The target is a phage tail protein from Yersiniaceae.

Target sequence: MLKQQHLRQTLLEQVPVLTRNPEQLTLTLGEMQIVSTLAPSLCFEYRYPLIITITELSTLTAATTLDNVTVVILAWLRENQPDLLSSTEKRRSDFTCRRVDSGDLCTLMFTLQLTERVLVTEQDGAAQVTHLPEPPLPQDVAAPHEVYLDGELISSWTE

Starting binder: GIKLYLDTKNMAESLSKFARENPQYRPYEYYISIFGGFIERHLNRIDSPSEEFLNELERSLDKLVREDPMFSRYSPVFETLARIVIEALRKKQ

Here is the predicted structure of the unmutated complex.
Amino acid sequence: MLKQQHLRQTLLEQVPVLTRNPEQLTLTLGEMQIVSTLAPSLCFEYRYPLIITITELSTLTAATTLDNVTVVILAWLRENQPDLLSSTEKRRSDFTCRRVDSGDLCTLMFTLQLTERVLVTEQDGAAQVTHLPEPPLPQDVAAPHEVYLDGELISSWTE
Amino acid sequence: GIKLYLDTKNMAESLSKFARENPQYRPYEYYISIFGGFIERHLNRIDSPSEEFLNELERSLDKLVREDPMFSRYSPVFETLARIVIEALRKKQ
Repeated sequence: MLKQQHLRQTLLEQVPVLTRNPEQLTLTLGEMQIVSTLAPSLCFEYRYPLIITITELSTLTAATTLDNVTVVILAWLRENQPDLLSSTEKRRSDFTCRRVDSGDLCTLMFTLQLTERVLVTEQDGAAQVTHLPEPPLPQDVAAPHEVYLDGELISSWTE
Repeated sequence: GIKLYLDTKNMAESLSKFARENPQYRPYEYYISIFGGFIERHLNRIDSPSEEFLNELERSLDKLVREDPMFSRYSPVFETLARIVIEALRKKQ
């Protein structure tokens, strides 16, 4: 998954304890839902939990690491899964963390409910599969020249 | 030219269809359908929108576009759609 690889790299670059100890970081995929989007295209969407496990943290510094990782994930979500940050569609289980202490060591497990769109096209009789990132930042868009409301022309603009 | 067909009882589908049909809007269809759903839920709570209702809806949409990461990230799209929808609803009165 594009998002899994990108978030792994982001965490390794931006969280000092993970930069020094990359073996402590594991990203795994949970059970995936596969949703068909449109016919006649074979475009579809993966919907999946991304599980981020950070092991063997000191219990003395685990709260600081929890805060640092949370900030990095929140910044990453703004560009890569902004619907997880939306108040309009917020779901309580979409972004969670569990902390488990054992003696002087701590494990953190973050769970993110992610989506990844896949485009399928045909080239020379073979299927081509492309994973799509989030859409680009838009430029100014053209407003509609004609607007109908419940079948009635409400607004019309000249070029 | 670019044409927008709005159904006040089906705003989410109306805006989603518009996005599918127009290349500048097509990449944002998922978010546009959610934005339309918000408008639709507000309109379905009343029989006929008053001017006060439309002013409150406009303020709510402006707040979403400014503060909600899902819409603020793509604000040129949602600023345009919010303005067009509010203008259309006001003209119907």

All structures and binding effects described here are computed, not measured.

## Variant 1

The binder receives tyrosine in place of Leu4, lysine in place of Leu6 and asparagine in place of Asp68. Both leucines sit in a strand that pairs with target residues Glu146 to Asp150, while Asp68 hydrogen-bonds to target Ser86 and Ser87.

The variant underperforms in silico and is dropped. No reliable pose emerges, so one can only suspect that bulk or charge disturbs the strand's nonpolar contacts.

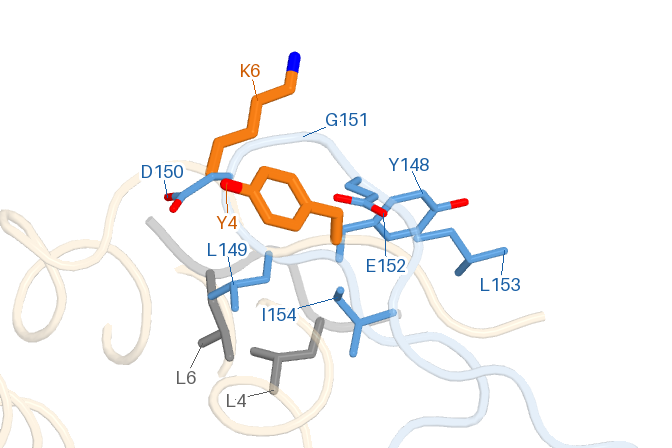
Tyrosine and lysine in place of Leu4 and Leu6, overlaid on the earlier pose near target Tyr148 to Ile154, with old side chains gray, new ones orange and target residues blue. Here and below, any dashes link polar atoms that lie close in one sampled model; a bond that most other predictions lack is treated as absent in the text.

## Variant 2

Next come threonine in place of Phe18, which rests on target Pro144, and glutamate in place of Arg41, which grazes target Thr88.

The ranking holds level, and neither is kept. Neither new residue touches the target steadily, suggesting that Phe18's contact is dispensable.

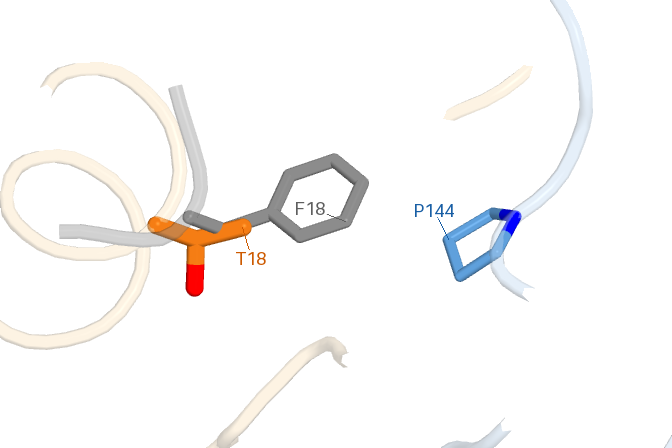
Threonine in place of Phe18, beside target Pro144.

## Variant 3

This variant has asparagine in place of Asp68, isoleucine in place of Pro69 and lysine in place of Thr80. The old residues meet the target at Ser86 and Ser87, at Leu85, and at Val141 and Ala143, respectively.

The computed result is neutral, so the starting design stays. Lys80 forms a salt bridge with target Asp140, and Ile69 broadens its contacts, without net benefit. Asn68 is tolerated here, which points to the strand mutations as variant 1's likelier problem.

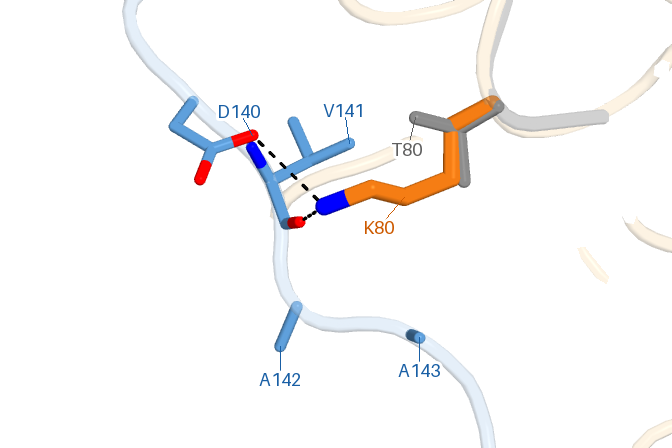
Lysine in place of Thr80, with target Asp140 to Ala143.

## Variant 4

The mutations are glutamate in place of Ile2, leucine in place of Ile34 and glycine in place of Ala88. Ile2 lies against target Pro144 and forms backbone bonds with His145 and Glu146; the other two only brush the target.

The variant ranks about the same and is set aside. Glu2 loses the Pro144 and Glu146 contacts but still bonds to His145, perhaps enough to hold the binder's end.

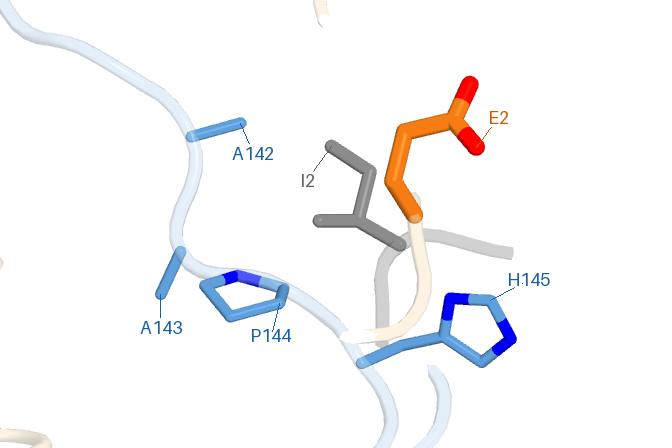
Glutamate in place of Ile2, near target Ala142 to His145.

## Variant 5

Here the binder has tyrosine in place of Phe38, which skims target Thr88, and arginine in place of Ile84, which nestles against target Pro144, Val147 and Trp157.

Predicted performance is unchanged, and neither is adopted. Tyr38 settles against Thr88. Arg84 retains all three partners and bonds to Pro144's backbone, its long carbon stem probably substituting for isoleucine.

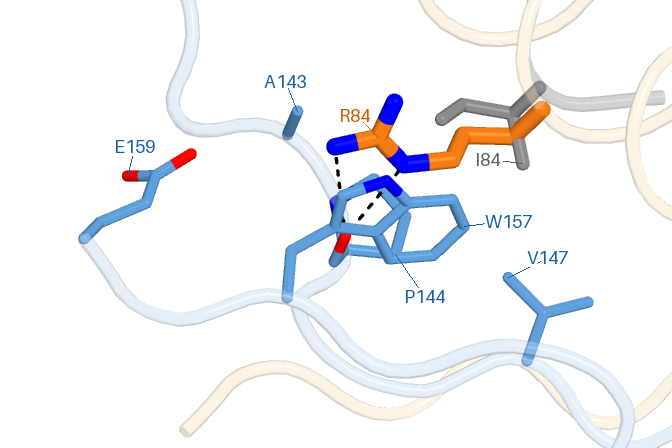
Arginine in place of Ile84, with target Pro144, Val147 and Trp157.

## Variant 6

Tyrosine in place of Phe38 returns, now with lysine in place of Gln24, a loop residue that touches target Val141 and bonds to Ala142's backbone.

The pair ranks no higher or lower and is left behind. Tyr38 finds no steady partner, while Lys24 trades glutamine's contacts for a salt bridge with target Asp140. Exposed charge pairs often add little, because water competes for them.

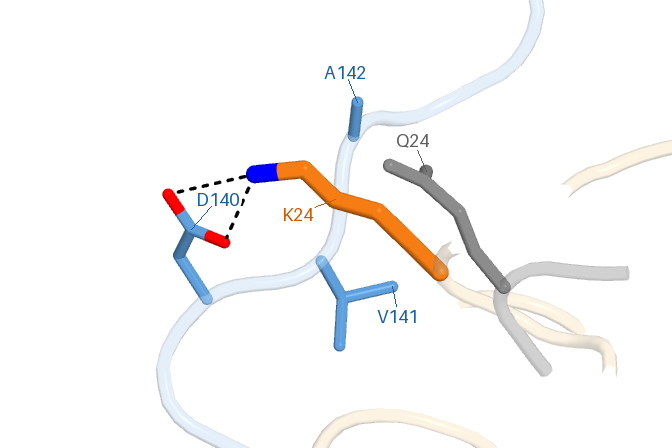
Lysine in place of Gln24, near target Asp140 to Ala142.

## Variant 7

The binder gets tyrosine in place of Gly1, which hardly reaches target His145, and isoleucine in place of Leu6, which touches target Leu149.

The effect is computed to be neutral, so the starting design remains. Tyr1 lies against target His145 and Glu146. Ile6 preserves leucine's contact and backbone bonds, as expected of a similar nonpolar residue.

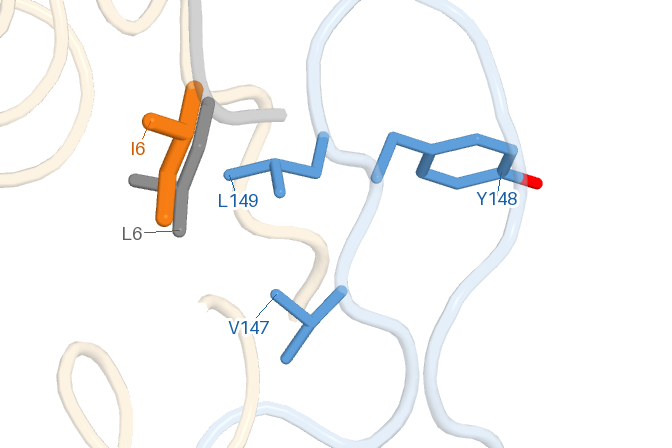
Isoleucine in place of Leu6, along target Val147 to Leu149.

## Variant 8

This variant combines leucine in place of Ile2, proline in place of Tyr30 and lysine in place of Arg73. On the target, Ile2 touches Pro144, Tyr30 touches Asp83, and Arg73 lies against Glu79, Pro82 and Leu137.

It outperforms the starting design in silico and becomes the best design so far. Leu2 adds target Ala142, Pro30 meets target Leu119 and Leu132, and Lys73 forms salt bridges with target Asp83 and Glu134, though near the like-charged Arg117. Binder residues 27, 31 and 34 also gain contacts, so the benefit may come from a broader resettling.

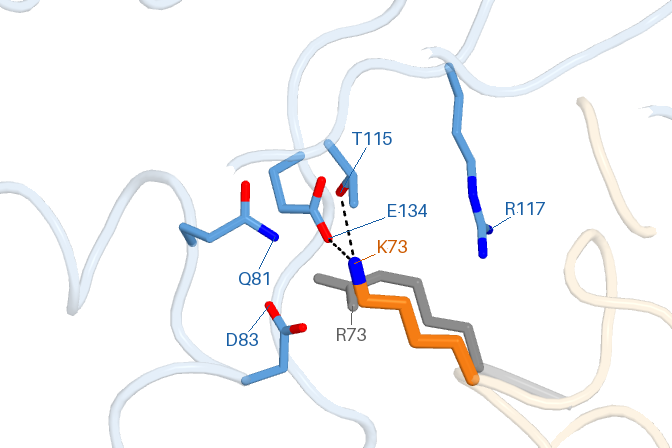
Lysine in place of Arg73, with the old binder overlaid on the new pose near target Asp83, Thr115, Arg117 and Glu134.

## Variant 9

Next are lysine in place of Thr8, which touches target Leu149 and bonds to Asp150, and phenylalanine in place of Arg41, which now rests on target Pro40.

The pair is computed to be favorable and is carried forward. Lys8 keeps only a backbone bond to Asp150, and Phe41 still meets Pro40. An aromatic ring may suit proline's nonpolar face, but the contacts do not clearly explain the gain.

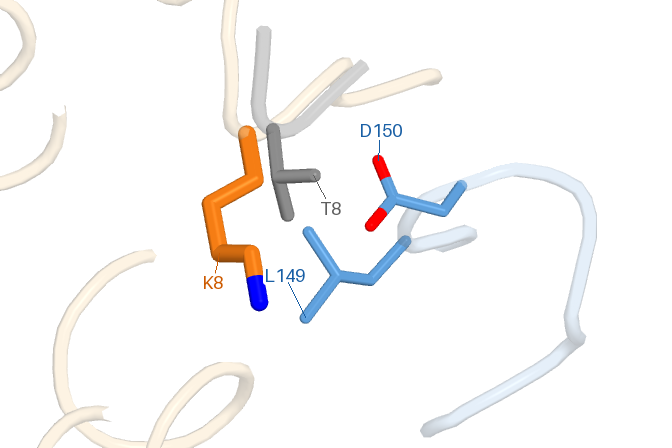
Lysine in place of Thr8, beside target Leu149 and Asp150.

## Variant 10

The binder takes valine in place of Tyr5, which leans on target Tyr148, and methionine in place of Tyr25, which touches target Val141 and bonds to Ala142's backbone.

The variant ranks level with the best design so far and is not kept. Val5 still reaches Tyr148, while Met25 loses the bond and only grazes Val141. Neither tyrosine appears essential.

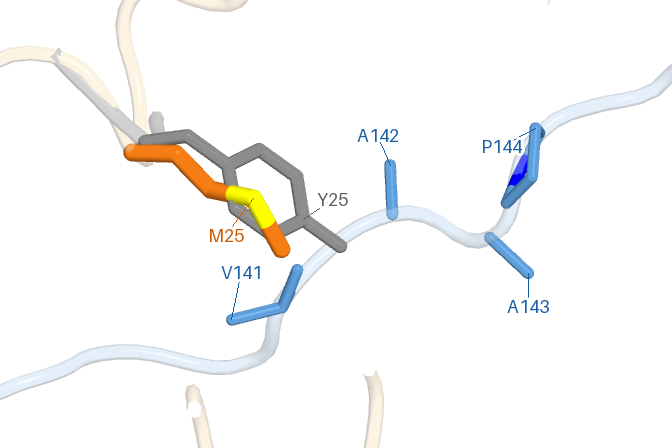
Methionine in place of Tyr25, near target Val141 to Pro144.

## Variant 11

The mutations are phenylalanine in place of Leu2, which contacts target Ala142 and Pro144, and isoleucine in place of Thr80, which contacts target Val141 and Ala143.

This variant ranks higher, and both are retained. Phe2 extends over target Ala142 to His145, while Ile80 keeps threonine's partners without its hydroxyl. Either or both may cover this largely nonpolar loop better.

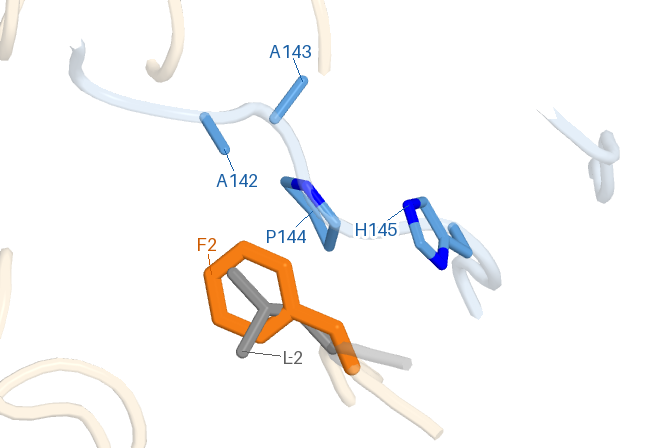
Phenylalanine in place of Leu2, against target Ala142 to His145.

## Variant 12

Here come alanine in place of Leu4, glycine in place of Lys73 and tyrosine in place of Arg83. Leu4 touches target Pro144, and Arg83 brushes target Ala143. Lys73 forms salt bridges with target Glu45 and Asp83 but sits near the positive Lys90 and Arg117.

The combination outperforms the best design so far in silico and replaces it. Ala4 preserves the Pro144 contact and strand pairing, Gly73 scarcely reaches the target, and Tyr83 has no steady partner. Successively shorter residues at 73 may relieve crowding, and glycine removes repulsion too, though no variant isolates this.

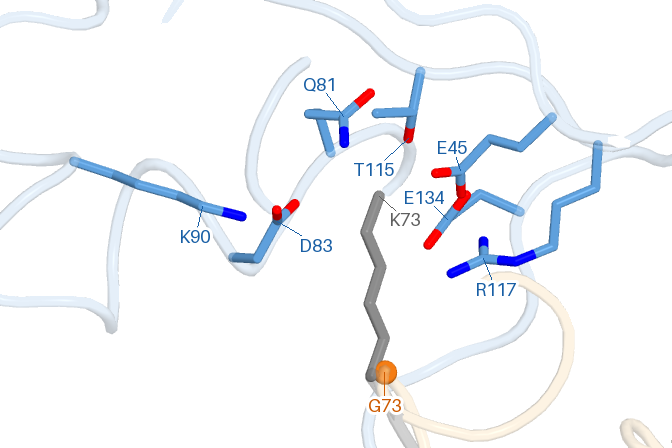
Glycine in place of Lys73, near target Glu45, Asp83, Lys90 and Arg117.

## Variant 13

The binder receives asparagine in place of Tyr28 and isoleucine in place of Pro76. Both old residues rest on target Pro138; Tyr28 also touches Pro135 and bonds to Pro136's backbone.

The variant ranks far lower and is discarded. Asn28 has no steady contact, Ile76 meets target Leu137, and the pose shifts, pulling binder Phe2 off target Ala142 to Pro144. The original pair probably anchors the binder on this proline-rich stretch.

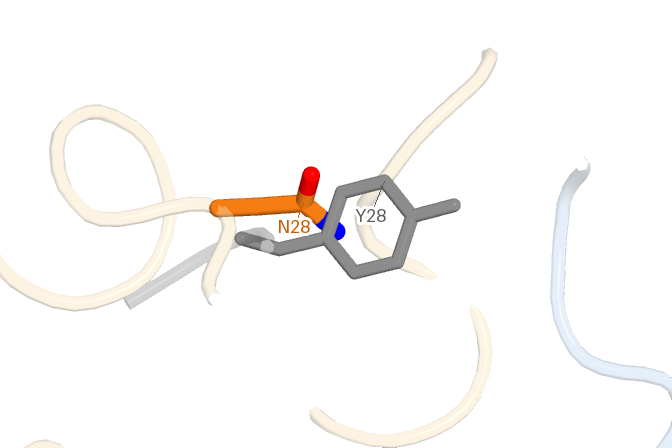
Asparagine in place of Tyr28, with the old binder overlaid on the new pose and no target residue close enough to draw.

## Variant 14

This variant has glycine in place of Asp7, which sits near the like-charged target Asp150, and alanine in place of Lys8, whose backbone bonds to that aspartate.

The ranking is essentially unmoved, and neither is adopted. Gly7 removes the repulsion and Ala8 keeps the bond. These side chains seem to matter little, hinting that Phe41 drove variant 9's gain.

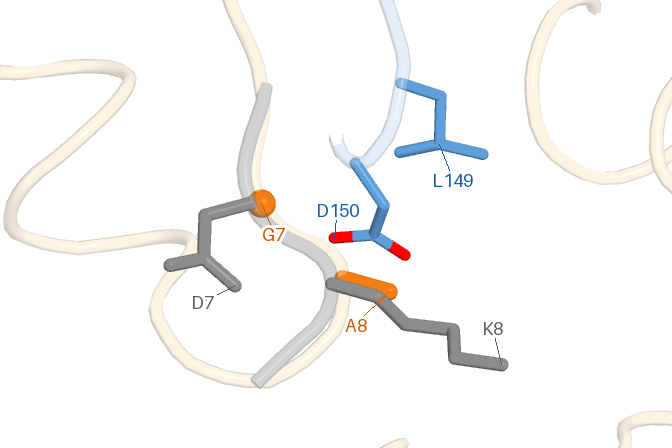
Glycine and alanine in place of Asp7 and Lys8, beside target Leu149 and Asp150.

## Variant 15

The mutations are phenylalanine in place of Tyr25, proline in place of Phe38 and glutamate in place of Asp68. Tyr25 meets target Val141 and Ala142, Phe38 now covers target Ala39 and Pro40, and Asp68 now bonds to target Thr37 and Leu38.

The set is computed to be strongly unfavorable and is dropped. Phe25 only grazes Ala142, Pro38 meets target Leu38, and Glu68 swaps its bonds for a salt bridge with target Arg47. Since variant 10 tolerates losing Tyr25's bond, the likelier causes are proline distorting the binder's helix or the lost Asp68 bonds.

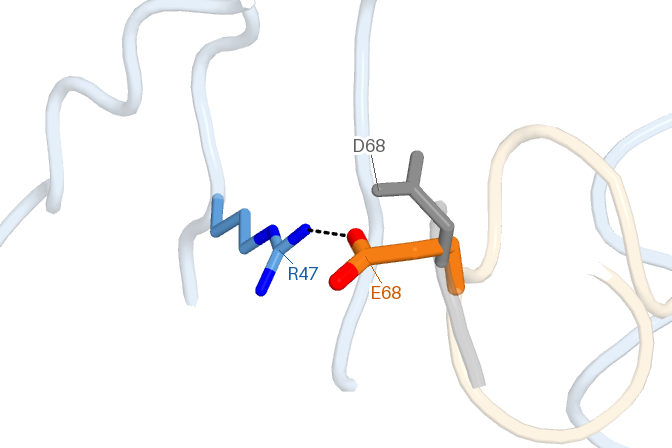
Glutamate in place of Asp68, with the old binder overlaid on the new pose near target Arg47.

## The resulting design

Variant 12 is the best overall, ranking far higher than the start, with a confidently predicted interface.

Final binder: GFKAYLDKKNMAESLSKFARENPQYRPYEPYISIFGGFIEFHLNRIDSPSEEFLNELERSLDKLVREDPMFSGYSPVFEILAYIVIEALRKKQ

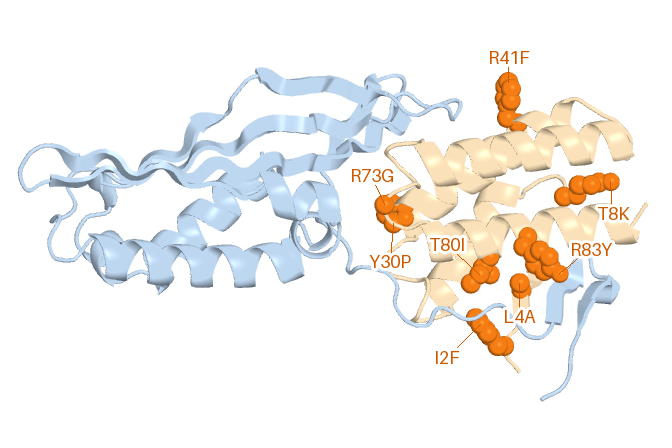
The final complex, with the target pale blue, the binder pale orange and side chains that differ from the start as orange spheres.

The predictions favor a binder whose residues 2 to 6 pair by backbone with target His145 to Asp150, with a small or aliphatic side chain at 4 and an aliphatic one at 6. They favor nonpolar cover for target Val141 to Pro144, supplied by Phe2 and Ile80, and rings against target Pro135 and Pro138, supplied by Tyr28, Tyr74 and Pro76. Binder Phe38 and Phe41 cover target Pro40, Asp68 bonds to target Thr37 and Leu38, and position 73 does well small and uncharged.

Added salt bridges to target Asp140 bring no predicted gain. Although each was tested only in combination, the changes to avoid are bulk at binder position 4 with charge at 6, loss of the rings at 28 and 76, and proline at 38 with glutamate at 68.